The target is a DUF424 domain-containing protein from Candidatus Woesearchaeota, possibly a single domain of a longer chain. The site spans helical surface, neighbouring loops and a strand near the C-terminus. The binder is a nanobody, numbered sequentially along its chain.

Target sequence: MKMIVKTHKTHDGRRVIAVCDSEILGKKFEDKGMQLDLSCSFYKGDEKTDEELLEELKRPGSVNIVGEKSIKFFVERGLIDKNSVIRIKNVPHAQCVLMG

Starting nanobody: QVQLVESGGGLVQAGGSLRLSCAASGFTGTIVLMRWYRQAPGKEREWVAAIFVRAGEIYYADSVKGRFTISRDNAKNTVYLQMNSLKPEDTAVYYCNVLSRDSNGRLYFYWGQGTQVTVSA

In silico complex, binder last:
Amino acid sequence: MKMIVKTHKTHDGRRVIAVCDSEILGKKFEDKGMQLDLSCSFYKGDEKTDEELLEELKRPGSVNIVGEKSIKFFVERGLIDKNSVIRIKNVPHAQCVLMG
Amino acid sequence: QVQLVESGGGLVQAGGSLRLSCAASGFTGTIVLMRWYRQAPGKEREWVAAIFVRAGEIYYADSVKGRFTISRDNAKNTVYLQMNSLKPEDTAVYYCNVLSRDSNGRLYFYWGQGTQVTVSA
Repeated sequence: MKMIVKTHKTHDGRRVIAVCDSEILGKKFEDKGMQLDLSCSFYKGDEKTDEELLEELKRPGSVNIVGEKSIKFFVERGLIDKNSVIRIKNVPHAQCVLMG
Repeated sequence: QVQLVESGGGLVQAGGSLRLSCAASGFTGTIVLMRWYRQAPGKEREWVAAIFVRAGEIYYADSVKGRFTISRDNAKNTVYLQMNSLKPEDTAVYYCNVLSRDSNGRLYFYWGQGTQVTVSA
């Protein structure tokens, strides 16, 4: 399985990277007043290889990660702590920041 | 004081071998990922190889697969690049790059100063 990756630039030039599992793109999840909305353009990127995604991690920015497979990739590699993962309708979500 | 010290570069004939080292010290956080990059004259810096410290997963650029081997010494926080079957196209300054995670979960990346590799025909 490949992750769907979209890189955004803010008006001040910083990068915001959206990463999600291909099978959940376009879906919305809501539980207990919290919402994950994967139907918006923020997550609508392209399939990337592991190497292509890792290249994005050499510049300052932030990464928003949604889905079991995407979260597993980041946790197993030590890029995020498993305790920082939040679940909405049993869909995991986390964020990490690259300081530079 | 974070330090990355590269060594092992030099002049070698095509078909030869070199072994690069990058010793990482002074980190207070957890080293997550160690990478090698290279920059040939007139070209942009390009990725060569990567190794994740915890999981041990290894990645290579297509141009070096089967010729270069990345490895590390767990006891010394040192990453190596064994370069075999060298070609003139491998001539470049080779840079070490390290990604670490602090106690707040923030990721930081660091670059070494580089070591020159020159491969003569």

All structures and outcomes here are computed, and none has been measured experimentally. Each mutant is compared with the parent sequence, the best design up to that point.

## Mutant 1: L107N

Is there any binding benefit from L107N?

Prediction: None. It is a large liability. The binder's Leu107, in CDR3, forms backbone hydrogen bonds with target Val97 and Met99 and rests against Leu98. With asparagine, no reliable pose emerges. A nonpolar side chain probably helps hold this strand pairing together.

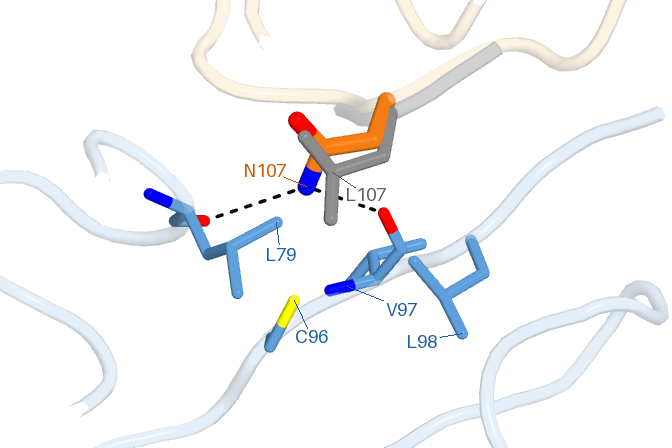
L107N beside target Leu79, Cys96, Val97 and Leu98, with the old side chain gray, the new one orange and the target blue. Each close-up shows one of several predicted models, with close polar atoms joined by dashes; only those that persist from model to model count as bonds in the text.

## Mutant 2: Y59R

Can the Y59R mutant out-bind the parent sequence?

Prediction: No, it falls far short. The binder's Tyr59, in CDR2, hydrogen-bonds to target Asp50 and Arg77 and lies against Glu51 and Leu54. Arginine might seem suited to the acidic neighbours, but the model cannot place this mutant with confidence. The ring's packing may matter more than charge.

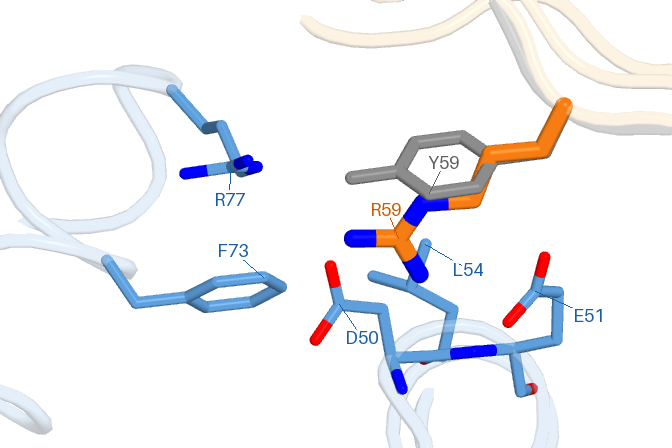
Y59R overlaid on the parent's pose, near target Asp50, Glu51, Leu54 and Arg77.

## Mutant 3: V32W

Does V32W improve binding, or is it a liability?

Prediction: It is a serious liability. The binder's Val32, in CDR1, fits against target Gly78 and Leu79. Tryptophan leaves the pose uncertain, perhaps because it is too bulky so close to the target's backbone.

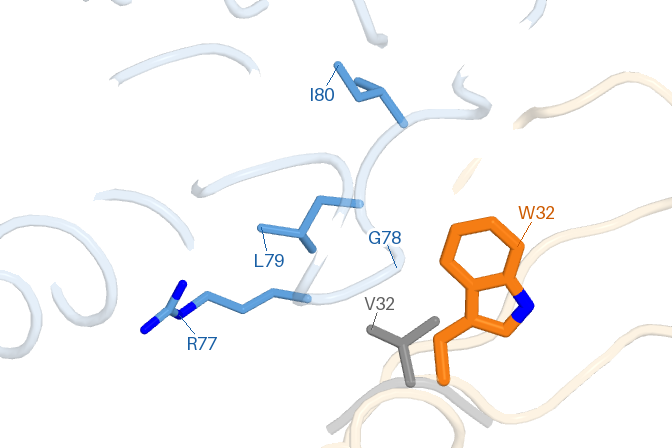
V32W beside target Arg77, Gly78, Leu79 and Ile80.

## Mutant 4: R106F and F109Y

Do R106F and F109Y together make the association less stable?

Prediction: Yes, it becomes less stable. In CDR3, Phe106 keeps arginine's contact with target Met99 and adds Val97. Tyr109 keeps phenylalanine's contacts and adds target Leu98. However, the binder's Arg101 loses its hydrogen bond to the backbone of target Ile80. The extra packing brings no net gain, and neither change can be blamed alone.

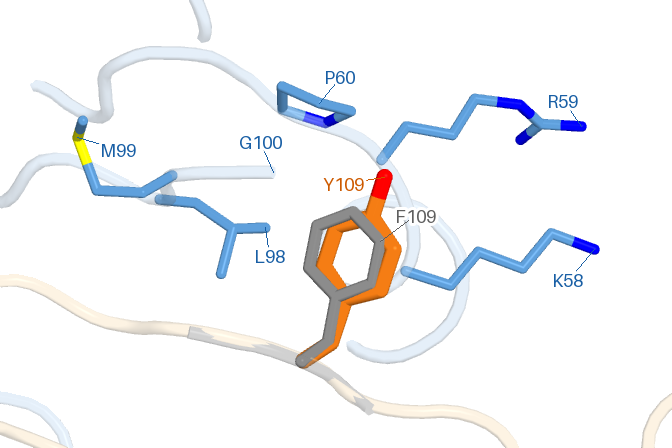
F109Y among target Lys58, Arg59, Pro60, Leu98, Met99 and Gly100.

## Mutant 5: F52Y

Briefly, how does F52Y affect binding?

Prediction: It impairs it severely. The binder's Phe52, in CDR2, nestles among target Leu54, Arg77 and Leu79. Tyrosine adds only a hydroxyl, yet no dependable pose is found. This largely nonpolar patch may offer the hydroxyl neither room nor a partner.

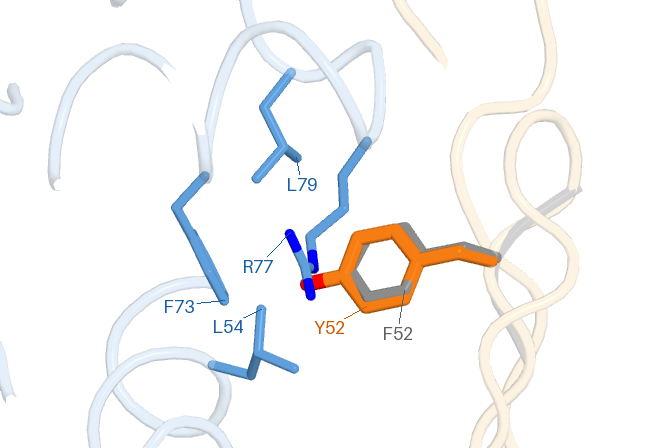
F52Y overlaid on the parent's pose, near target Leu54, Phe73, Arg77 and Leu79.

## Mutant 6: V32N

What does V32N do to the strength of the complex?

Prediction: It weakens it greatly. Asparagine is near valine in size but polar, and the CDR1 contact with target Gly78 and Leu79 gives way to an uncertain pose. Taken with V32W, this suggests the position needs to be both small and nonpolar.

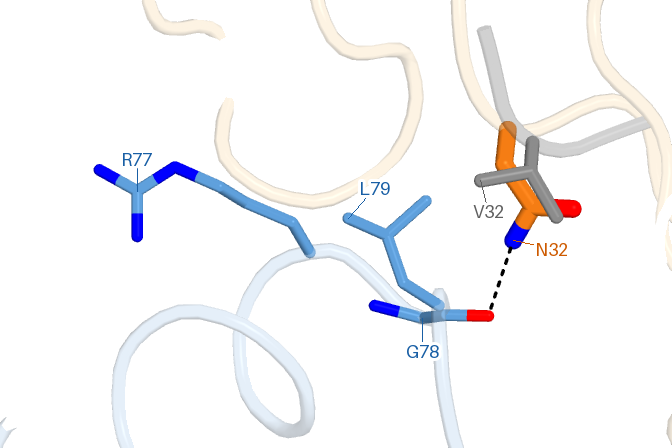
V32N beside target Arg77, Gly78 and Leu79.

## Mutant 7: R35K

Does R35K bring any binding benefit?

Prediction: No benefit, no harm. The binder's Arg35, at the end of CDR1, hydrogen-bonds to the backbone of target Leu54 and Leu57. Lysine only grazes target Leu54 and Lys58, and the binder's Tyr37 loses contact with Lys58. Arginine's bonds appear dispensable, and the parent sequence stays.

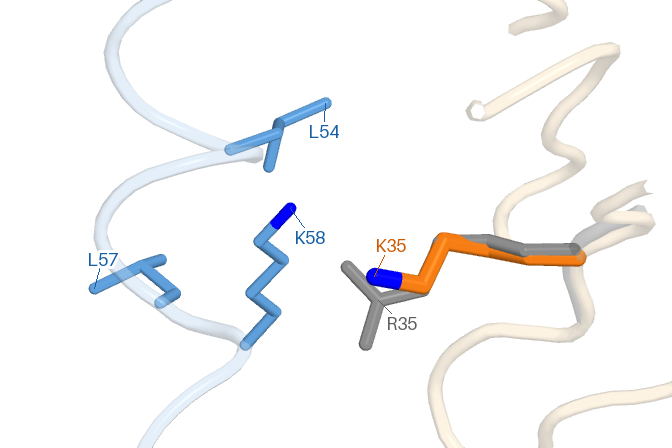
R35K beside target Leu54, Leu57 and Lys58.

## Mutant 8: Y59E and R106Y

Can a mutant with Y59E and R106Y out-bind the parent sequence?

Prediction: No, it falls well short, with no trustworthy pose. Glu59 would remove the CDR2 ring and put negative charge near target Asp50 and Glu51. Tyr106 replaces the CDR3 arginine lying against target Met99. Losing the ring is a plausible cause, given Y59R, but the two effects cannot be separated.

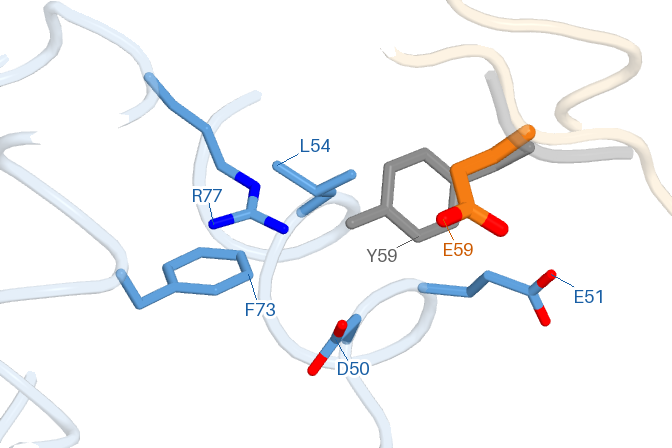
Y59E near target Asp50, Glu51, Leu54 and Arg77.

## Mutant 9: Y108R

Is Y108R an improvement or a liability?

Prediction: It improves binding. Arg108 in CDR3 rests on target Met99, as tyrosine does, and the gains appear in its neighbours. The binder's Leu107 reaches target Leu79, while its Phe109 adds packing and a backbone hydrogen bond with Met99. The loop seems to settle better along the target's strand. Y108R joins the parent sequence.

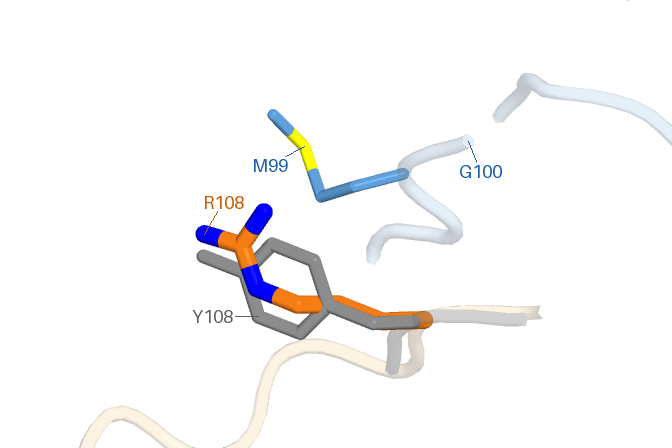
Y108R beside target Met99 and Gly100.

## Mutant 10: A55L

Does A55L make the association less stable?

Prediction: No, it becomes more stable. The binder's Ala55, in CDR2, only brushes target Glu76, whereas leucine lies against both Glu76 and Arg77. Covering the carbon-rich stems of these charged residues probably outweighs the lost hydrogen bond from the binder's Tyr59 to Arg77. A55L is carried forward.

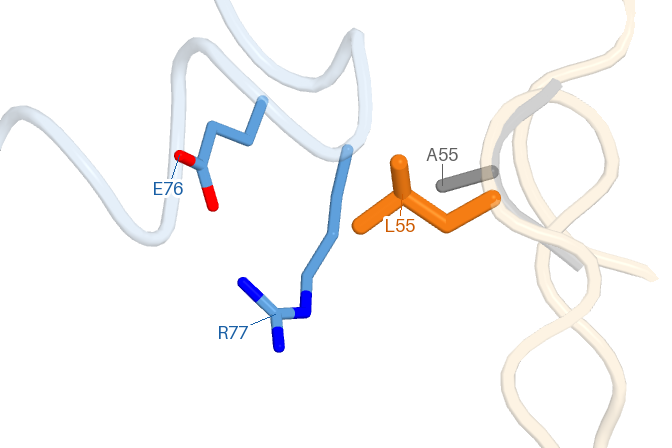
A55L beside target Glu76 and Arg77.

## Mutant 11: F52Y

In short, what does F52Y do to binding in the updated parent sequence?

Prediction: It impairs it sharply. This time Tyr52 retains phenylalanine's contacts with target Leu54, Arg77 and Leu79, but the binder's framework Tyr37 loses its hydrogen bond and packing with target Glu55. The hydroxyl may nudge the binder out of position. It is disfavoured in both backgrounds.

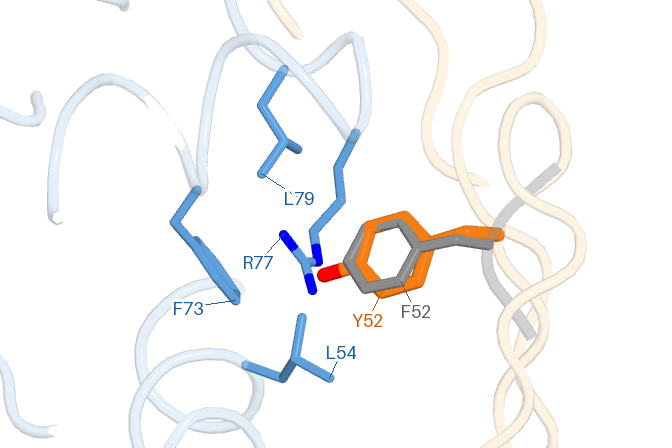
F52Y among target Leu54, Phe73, Arg77 and Leu79.

## Mutant 12: L99F and R101Y

What do L99F and R101Y do to the strength of the complex?

Prediction: They weaken it greatly. In CDR3, Phe99 presses on target Leu57 and Leu79, which leucine only skims. Tyr101 keeps arginine's hydrogen bond to the backbone of target Gly78 but loses contact with Ile80.

The binder's Tyr59 regains its bond to target Arg77, but its Tyr37 leaves target Glu55 and its Leu107 loses the backbone bond to target Val97. The pair of rings may disturb the loop's fit.

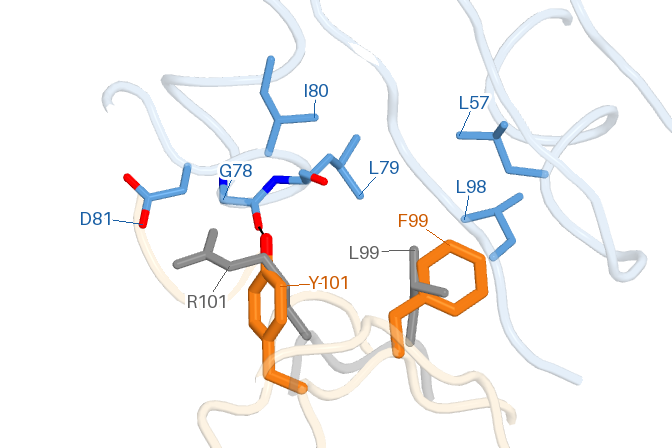
L99F and R101Y near target Leu57, Gly78, Leu79 and Ile80.

## Mutant 13: F109T

Is any binding benefit gained from F109T?

Prediction: None. It is a liability. The binder's Phe109, in CDR3, spans target Lys58, Arg59, Pro60, Met99 and Gly100 and shares a backbone bond with Met99. Threonine, apparently too small, keeps only Lys58. The binder's Arg35 also loses its bond to target Leu57.

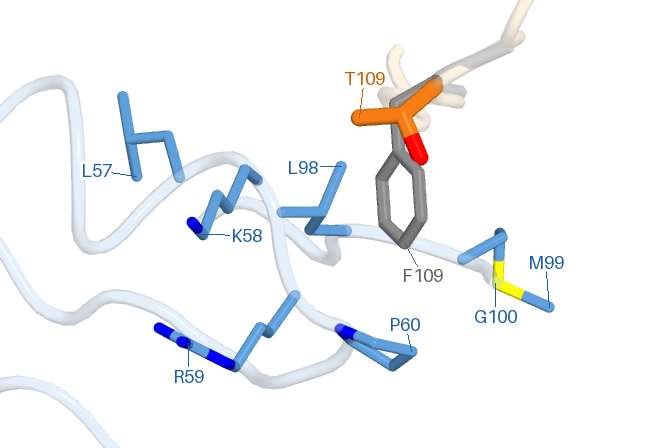
F109T near target Lys58, Arg59, Pro60, Met99 and Gly100.

## Mutant 14: F109H

Can the F109H mutant out-bind the parent sequence?

Prediction: No, it trails by a wide margin. His109 hydrogen-bonds to the backbone of target Leu57 and Lys58 but packs only against Lys58, and the binder's Arg35 again loses its Leu57 bond. Polar bonds seem a poor substitute for phenylalanine's broad coverage. The contacts do not explain why histidine fares worse than threonine.

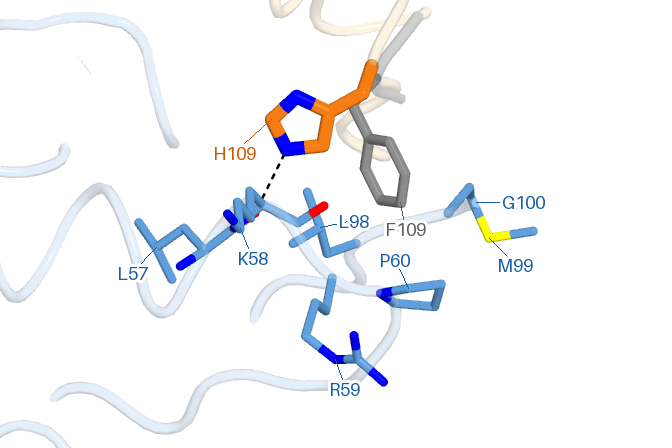
F109H near target Leu57, Lys58, Arg59, Pro60 and Met99.

## Mutant 15: L55F and L99W

Do L55F and L99W improve binding, or are they a liability?

Prediction: They are a liability. In CDR2, Phe55 gives up leucine's hold on target Arg77 and scarcely reaches Glu76. In CDR3, Trp99 makes fuller contact than leucine, meeting target Leu54, Leu57, Lys58 and Leu79.

The binder's Arg35 trades its backbone bonds for a salt bridge with target Glu55, and its Val32 leaves target Leu79. The added bulk may rearrange the interface more than it reinforces it, though each change's share is unknown.

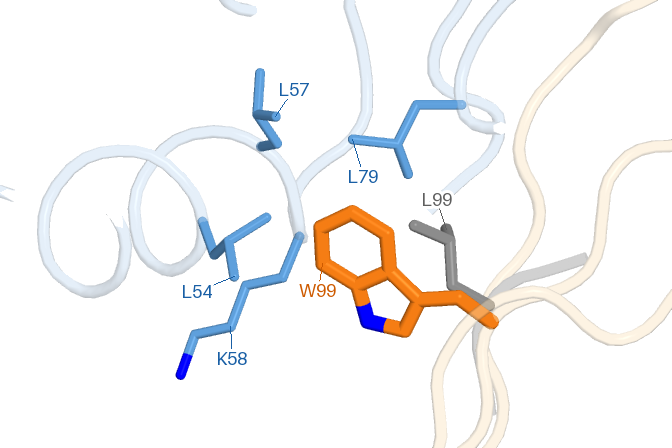
L99W among target Leu54, Leu57, Lys58 and Leu79.

## Mutant 16: R35L and D102I

Do R35L and D102I make the association less stable?

Prediction: No, it becomes far more stable. Leu35 in CDR1 swaps arginine's backbone bonds for packing against target Lys58. In CDR3, Asp102 has no lasting contact, while isoleucine rests on target Met99.

The binder's Trp47 now meets target Lys58, its Leu99 meets target Leu98, and its Gly105 forms a backbone bond with target Val97, although its Tyr37 loses its contacts. More nonpolar coverage and a longer strand pairing may explain the gain, which cannot be assigned to either change alone. Both are kept.

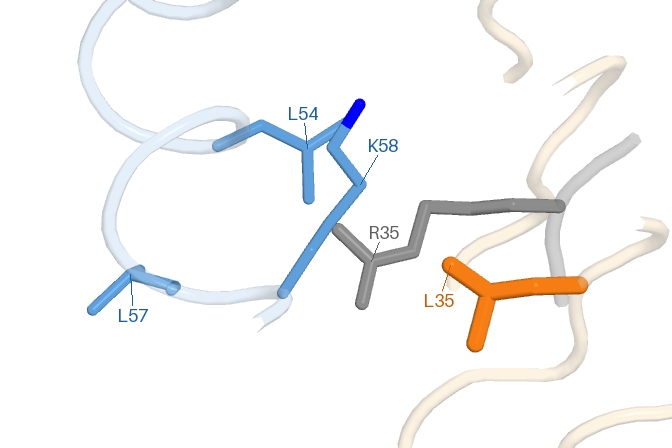
R35L beside target Leu54, Leu57 and Lys58.

## The resulting design

The best design carries R35L, A55L, D102I and Y108R. It has a confidently modelled interface and is predicted to bind far better than the starting nanobody.

Final sequence: QVQLVESGGGLVQAGGSLRLSCAASGFTGTIVLMLWYRQAPGKEREWVAAIFVRLGEIYYADSVKGRFTISRDNAKNTVYLQMNSLKPEDTAVYYCNVLSRISNGRLRFYWGQGTQVTVSA

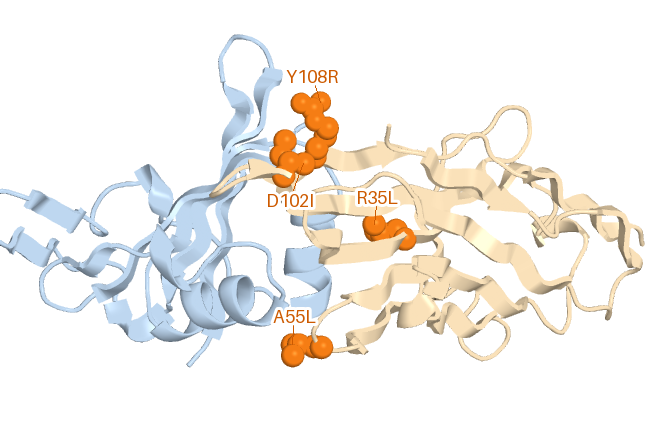
The final complex, with the target pale blue, the binder pale orange and the side chains that differ from the start as orange spheres.

## What does this target want from a binder?

The predictions favour a CDR3 that pairs with the target's strand at Val97 and Met99, through the backbone of binder Gly105, Leu107 and Phe109. Position 107 suits a nonpolar leucine, 108 does better with arginine than tyrosine, and 109 suits a phenylalanine spread across target Lys58 to Pro60.

On the helices and adjoining loop, they favour a small nonpolar binder residue at 32, phenylalanine at 52, tyrosine at 59, and leucine at 55 against target Glu76 and Arg77. Binder Leu35 and Ile102 are favoured as a pair, covering target Lys58 and Met99.

The predictions argue against asparagine at binder positions 32 and 107, tryptophan at 32, a hydroxyl at 52, charge at 59, and smaller polar residues at 109. Large rings at 99 also look unpromising, though they appear only alongside other changes.